The chemical problem at this site is how to cover a broad, largely nonpolar patch of strands and loops while finding partners for the backbone groups and the few polar side chains scattered across it. The target was a bacterial VOC domain-containing protein, and the binder was an antibody Fv. The structures and binding changes described here came from computer prediction, not from experiment.

Target sequence: MQIKFSSITVIDQEQALQFYTRQLGFTKMADIPMGPYRWLTVISPEGVEGTELVLEPLGFPPSAAYQKALFDAGIPATAFITKDIQAEYKRLKEAGVVFRGEPVSMGPITAVLFEDTCGNLINLVQPPM

Starting Fv: VH: EVQLVESGGGLIQPGGSLRLSCVVSGFILGKYVLSWIRQAPGKGLEWVSVIDFFGDISYADSVKGRFTISRDSSQNTLYLQMNSLRAEDTAVYYCARLMPGPQAWGQGTLVTVSS VL: DIQMTQSPSPLSASVGDRVTITCQASQDINNKLNWYQQKPGKAPKLLIHDASKLQAGVPSRFSGSGSGTDFTFTISSLQPEDIATYYCQQSYESIGTFGGGTKVEIK

Computed backbone of the complex, before any changes:
Amino acid sequence: MQIKFSSITVIDQEQALQFYTRQLGFTKMADIPMGPYRWLTVISPEGVEGTELVLEPLGFPPSAAYQKALFDAGIPATAFITKDIQAEYKRLKEAGVVFRGEPVSMGPITAVLFEDTCGNLINLVQPPM
Amino acid sequence: EVQLVESGGGLIQPGGSLRLSCVVSGFILGKYVLSWIRQAPGKGLEWVSVIDFFGDISYADSVKGRFTISRDSSQNTLYLQMNSLRAEDTAVYYCARLMPGPQAWGQGTLVTVSS
Amino acid sequence: DIQMTQSPSPLSASVGDRVTITCQASQDINNKLNWYQQKPGKAPKLLIHDASKLQAGVPSRFSGSGSGTDFTFTISSLQPEDIATYYCQQSYESIGTFGGGTKVEIK
Repeated sequence: MQIKFSSITVIDQEQALQFYTRQLGFTKMADIPMGPYRWLTVISPEGVEGTELVLEPLGFPPSAAYQKALFDAGIPATAFITKDIQAEYKRLKEAGVVFRGEPVSMGPITAVLFEDTCGNLINLVQPPM
Repeated sequence: EVQLVESGGGLIQPGGSLRLSCVVSGFILGKYVLSWIRQAPGKGLEWVSVIDFFGDISYADSVKGRFTISRDSSQNTLYLQMNSLRAEDTAVYYCARLMPGPQAWGQGTLVTVSS
Repeated sequence: DIQMTQSPSPLSASVGDRVTITCQASQDINNKLNWYQQKPGKAPKLLIHDASKLQAGVPSRFSGSGSGTDFTFTISSLQPEDIATYYCQQSYESIGTFGGGTKVEIK
């Protein structure tokens, strides 16, 4: 058994695709029409091979309420790993990504929150090396 | 609203054991760096233990081998098991959510180690 | 075992005064130094991280500077609500040591 798909809910799938590909540098992997929505996935060139992030539509009202509750409470939807958080922060900030403050260190770990423009906060983390 | 509430403090004799609990609400334990910090009466702050995003744990040298940090996501609770207690462990013990985002601290629970 | 030496302790000043607190690390910690405020009976509050970066909502009268081993915390114009004990804390290690604290009092 493997975890092949992880998912994040997004307000608008096309807007999410543009953010995750153009701003974050991910690559579109699957894009299959599913009625009014798409089976839409992206991969990270730096990520675990064969693992895909599903950009899920908000078609179920409890999911929309949950996403908004997390966002309003400042709770990240998920975390992404970087090898160099200062370089990544600089690159993404120059690309117009909105951050909640600057990277903060706690020993060997550094992290910062950013908004994905899709209703989510993402925890960007540099782990111990 | 984010809240952390410590409990389990009290008076104990040297060599005894206590388990502190920190019940949280308004956030998900596993998404944060969590810590115990203590303050002896009239003294400064001392980091005791930390558990990070990856489940990696560190302890202050003064408590290594005697204290154990753990978390139980099903009960939304962070624990500190304190064994072989000494007089110098007397302090107010705080639990804290450190990162990502703003820090949140509890009000503390007093542990007194005295005969 | 990074030792943090903090001075002065205690400190008395008048409302409107510039208050300066220094912190010295026993080894180079780059800019990995935090400043905390603790009011009586309350948990500590982080004011400044990475030597000079203000936390959101922290008044601009608070500032920090330094790198390596020598660090300075400044209140540009002391206010009555700034009565507290201030701690420096290194974040260079997973278990971060604190300075001894500086109790700031109003004359």

Residues are numbered sequentially along each chain, not by an antibody scheme. Binder residues are labelled heavy or light, and all others belong to the target.

In the starting model, heavy F53 and F54 of CDR-H2 lay against a hydrophobic group made up of I81, I109, A111, V125 and P127. Heavy L98, M99 and P100 of CDR-H3 covered M106, T110, A111, L113 and N123, while heavy K31 of CDR-H1 hydrogen-bonded to the backbone of P76 and A77. The light chain ran along the stretch from E102 to G107, with a salt bridge between light K53 and E102. That Fv served as the initial working design.

The first step was heavy Y32M, in CDR-H1. With this substitution included, the binder was predicted to fall far short of the working design. The tyrosine had only grazed the target loop at G74, I75 and P76, yet the methionine variant could not be placed on the target with confidence. A flat, rigid ring may have supported the local structure in a way that a flexible chain could not.

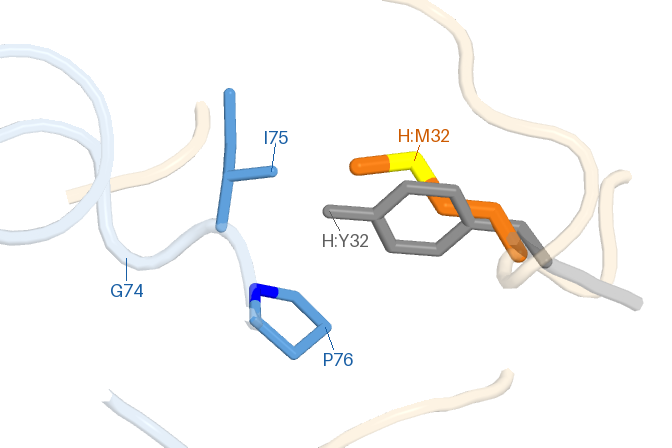
Heavy Y32M beside target G74, I75 and P76, with the old side chain in gray, the new one in orange and target residues in blue. The close-ups each come from a single predicted structure, whose polar contacts are dashed; a bond that most other predictions lack is treated as absent in the text.

Next came heavy L98V/G101Y, both in CDR-H3. In their presence, predicted binding was greatly diminished. Heavy L98 had rested against M106 and heavy G101 had just brushed L113, but the variant had no reliable binding mode. Valine shortens the reach toward M106, and tyrosine adds bulk where there was no side chain, so either could have been responsible.

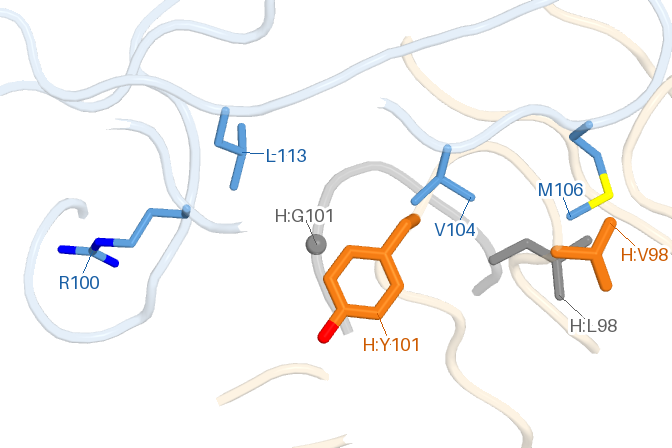
Heavy L98V/G101Y, overlaid on the earlier pose, with target R100, V104, M106 and L113.

Then it was heavy Y32P/light D50E versus the working design: the variant was computed to bind much more weakly. Light D50, in CDR-L2, had sat at the edge of P103, V104 and S105, and no trustworthy complex emerged to show where the longer glutamate went. Proline removes both the aromatic ring and a backbone NH from CDR-H1, which made it a plausible suspect, although the two changes were not separated.

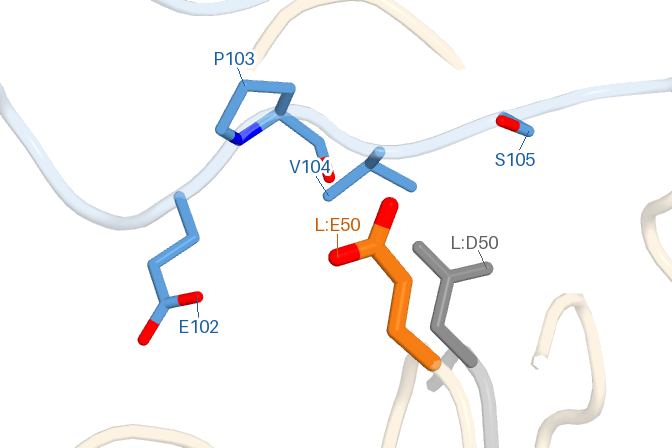
Light D50E, overlaid on the earlier pose, near target E102, P103, V104 and S105.

Light H49F, a framework substitution, left the binder far less potent at binding in the prediction. The histidine had packed against V104, and with phenylalanine the model found no convincing placement. Phenylalanine might seem a natural neighbour for valine, but it is larger and cannot hydrogen-bond, which may matter so close to the charged E102.

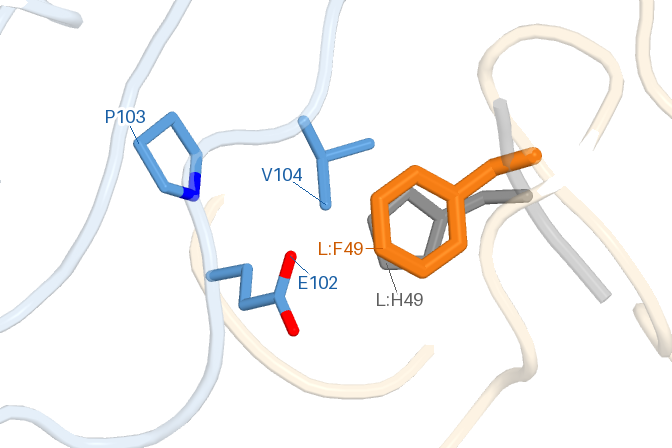
Light H49F with target E102, P103 and V104.

As long as it carried heavy P100E/light E93N, the Fv was expected to underperform the working design badly. Heavy P100 had nestled against L113 and N123, whereas light E93, in CDR-L3, had made only slight contact with G107. The variant's position on the target was uncertain. Putting a carboxylate beside leucine and giving up proline's restraint on the loop could both be costly, though the light substitution may have contributed too.

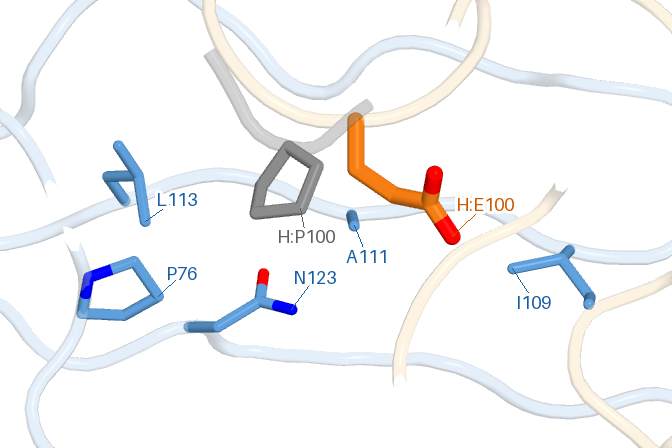
Heavy P100E, overlaid on the earlier pose, among target P76, I109, A111, L113 and N123.

With heavy Y32F/light D50E present, predicted binding was greatly enhanced, and this variant became the working design. Where the tyrosine had merely skimmed the loop, heavy F32 packed against I75 and P76, and heavy F27 also gained contact with I75. Light E50 formed a hydrogen bond to S105. Removing the hydroxyl while keeping the ring probably let CDR-H1 settle against the nonpolar loop, but this step alone could not divide the credit.

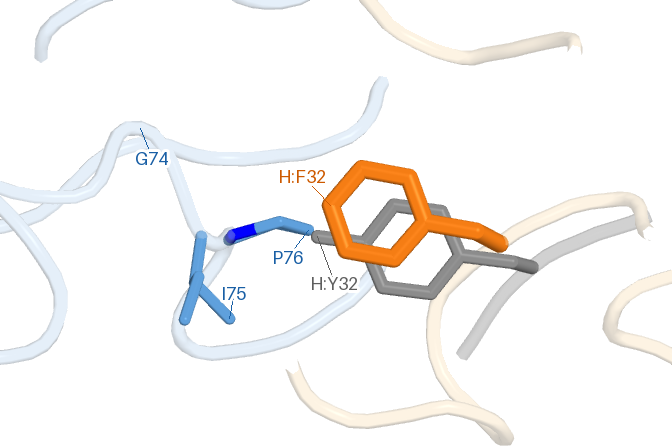
Heavy Y32F next to target G74, I75 and P76.

For heavy I28L/F53Y against the new working design, the modelled result was much weaker binding. Heavy residue 28, in CDR-H1, touched I75 as either isoleucine or leucine. Heavy Y53 kept the phenylalanine's contact with V125 but lost the one with I109, perhaps because a hydroxyl was awkward to accommodate among hydrophobic side chains. A new hydrogen bond from light H49 to the P103 backbone evidently did not compensate.

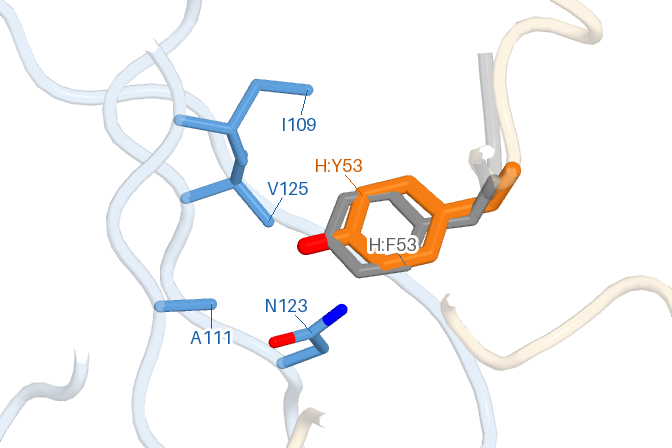
Heavy F53Y with target I109, A111, N123 and V125.

Heavy G101T/light E93T rendered the binder a much poorer predicted partner for the target. In the working design, light E93 had made a backbone-to-backbone hydrogen bond with G107, and heavy G101 had lain lightly against L113. The variant yielded no dependable pose. Threonine branches close to the backbone and could have distorted either loop, particularly where it replaced glycine.

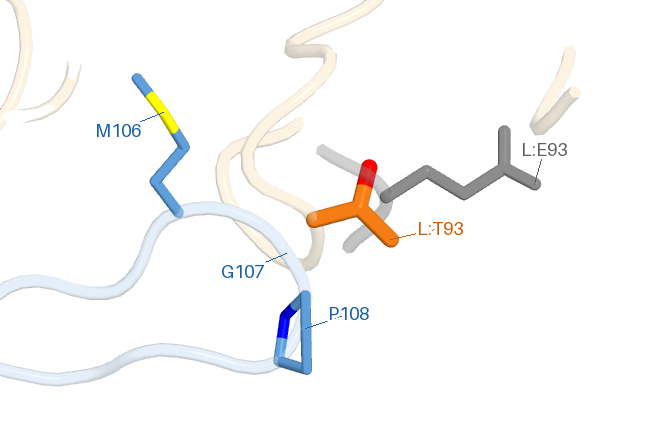
Light E93T, overlaid on the earlier pose, near target M106, G107 and P108.

With heavy I28L as its only substitution, the binder was predicted to underperform the working design. Leucine still packed against I75, so the contacts did not explain the loss, though the shifted branch point may have fitted less well. The drop was smaller than for heavy I28L/F53Y, suggesting that the tyrosine had carried a cost of its own.

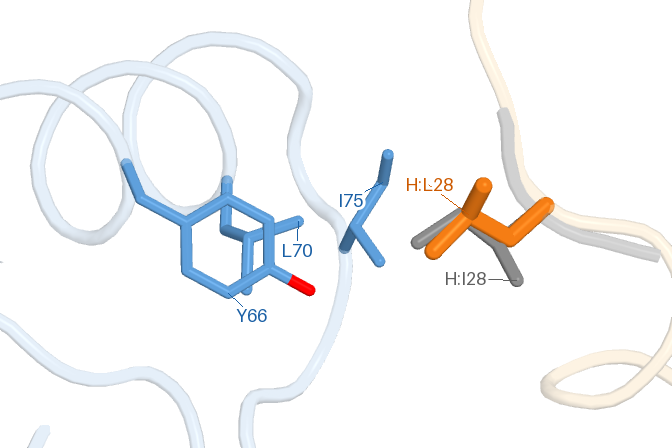
Heavy I28L with target Y66, L70 and I75.

In the presence of heavy F54I/light E93N, computed binding appeared sharply reduced. Heavy F54 had spanned I81, I109, V125 and P127, while isoleucine held no consistent contact with the target. Light N93 only grazed G107 and P108, without the earlier backbone hydrogen bond, and heavy F27 and F32 both came off I75. Hydrophobicity alone seemed unable to replace the reach of the ring, although the light substitution shared the suspicion.

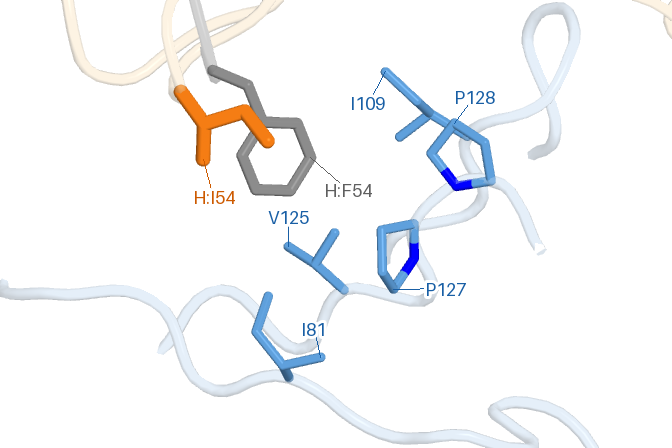
Heavy F54I with target I81, I109, V125, P127 and P128.

The following step set heavy G26D/light S52T against the working design: the variant was predicted to bind more tightly and was carried forward. Heavy residue 26, in CDR-H1, remained on the fringe of A73 and I75, and light residue 52, in CDR-L2, had no persistent target contact before or after. The contacts offered no explanation. An effect on loop conformation was possible, but it could not be assigned to either substitution.

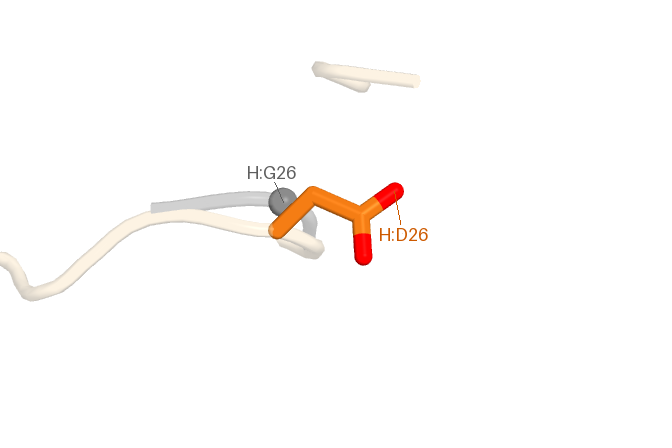
Heavy G26D, with no target residue near enough to be drawn.

Light E50D, a return to the starting residue, made the binder more potent in the prediction and joined the working design. By this stage the glutamate was making only glancing contact with P103, V104 and S105. Aspartate hydrogen-bonded to both the backbone and the side chain of S105, and light H49 gained packing against E102. The shorter side chain apparently placed its carboxylate better in this background. That also pointed to heavy Y32F as the likelier source of the earlier large gain.

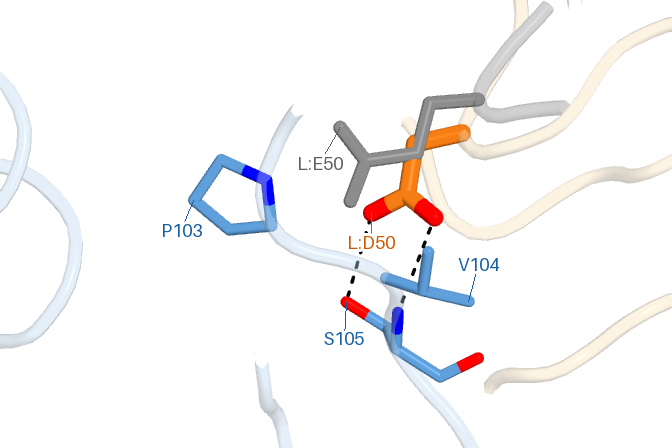
Light E50D beside target P103, V104 and S105.

As long as heavy F32T/G101T was included, the Fv was expected to trail the working design by a wide margin. No credible complex was obtained. Threonine is too small to reproduce the ring's packing on I75 and P76, and the glycine near L113 was lost as well. Every replacement of heavy G101 had now fared badly, but always alongside another substitution.

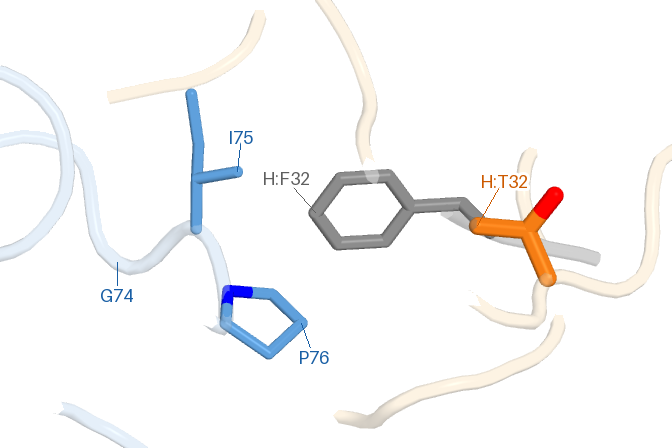
Heavy F32T, overlaid on the earlier pose, with target G74, I75 and P76.

With heavy D26K/F32M, modelled binding was strongly diminished. The lysine reached A73, but the methionine kept no stable target contact. Heavy K31 lost its packing on P76, and light D50 lost both hydrogen bonds to S105. New contacts appeared from heavy W47 to M106, heavy M99 to S105 and heavy P100 to P76, suggesting a shifted interface that fitted less well. The lysine's share was unknown, but the result agreed with that of methionine alone at heavy position 32.

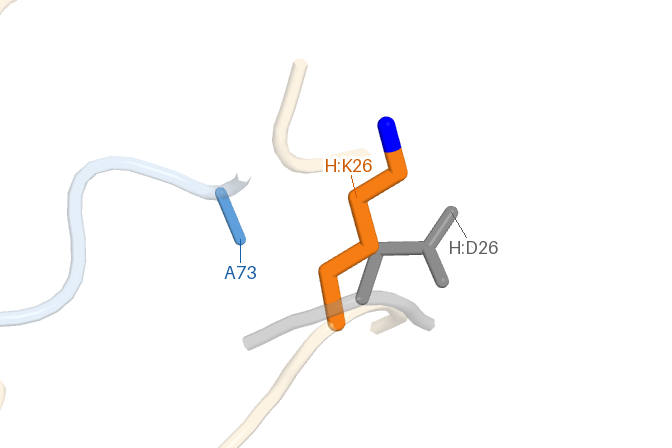
Heavy D26K near target A73.

The best design overall was the one reached with light E50D. It differed from the start by heavy G26D/Y32F and light S52T, was predicted to bind far better, and had a confidently modelled interface.

Final Fv: VH: EVQLVESGGGLIQPGGSLRLSCVVSDFILGKFVLSWIRQAPGKGLEWVSVIDFFGDISYADSVKGRFTISRDSSQNTLYLQMNSLRAEDTAVYYCARLMPGPQAWGQGTLVTVSS VL: DIQMTQSPSPLSASVGDRVTITCQASQDINNKLNWYQQKPGKAPKLLIHDATKLQAGVPSRFSGSGSGTDFTFTISSLQPEDIATYYCQQSYESIGTFGGGTKVEIK

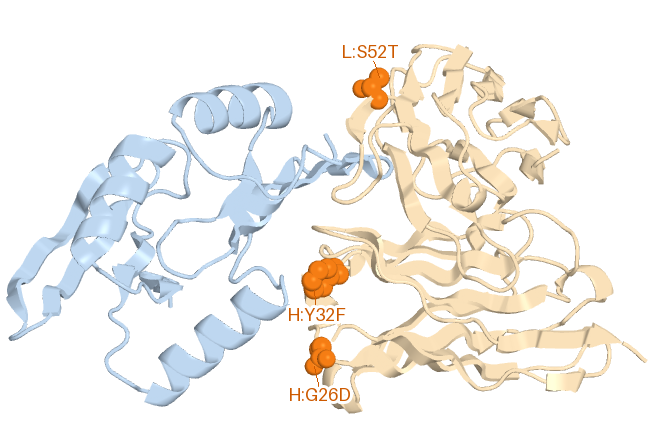
The final complex, with the target in pale blue, the binder in pale orange and side chains that differ from the start as orange spheres.

For this target, the predictions favor hydrophobic side chains of the right shape in the heavy chain. The I75 and P76 loop wants phenylalanine at heavy 32 and isoleucine at heavy 28, supported by heavy F27 and the hydrogen bonds from heavy K31 to the target backbone. The surface around I109 and V125 suits the plain aromatic rings of heavy F53 and F54, while heavy L98, M99 and P100 cover M106, A111, L113 and N123.

On the light side, the models favor well-placed polar groups: light D50 and K32 at S105, light K53 at E102, light H49 against E102 and V104, and the light S91 backbone at G107. Heavy D26 and light T52 are worth keeping as a pair, though their role is unclear.

The clearest things to avoid are methionine at heavy 32, leucine at heavy 28 and phenylalanine at light 49, with aspartate preferred over glutamate at light 50. On the less direct evidence of paired substitutions, the predictions also discourage other nonaromatic residues at heavy 32, a hydroxyl at heavy 53, loss of the ring at heavy 54, a shorter side chain at heavy 98, a charge at heavy 100, and replacing heavy G101 or light E93.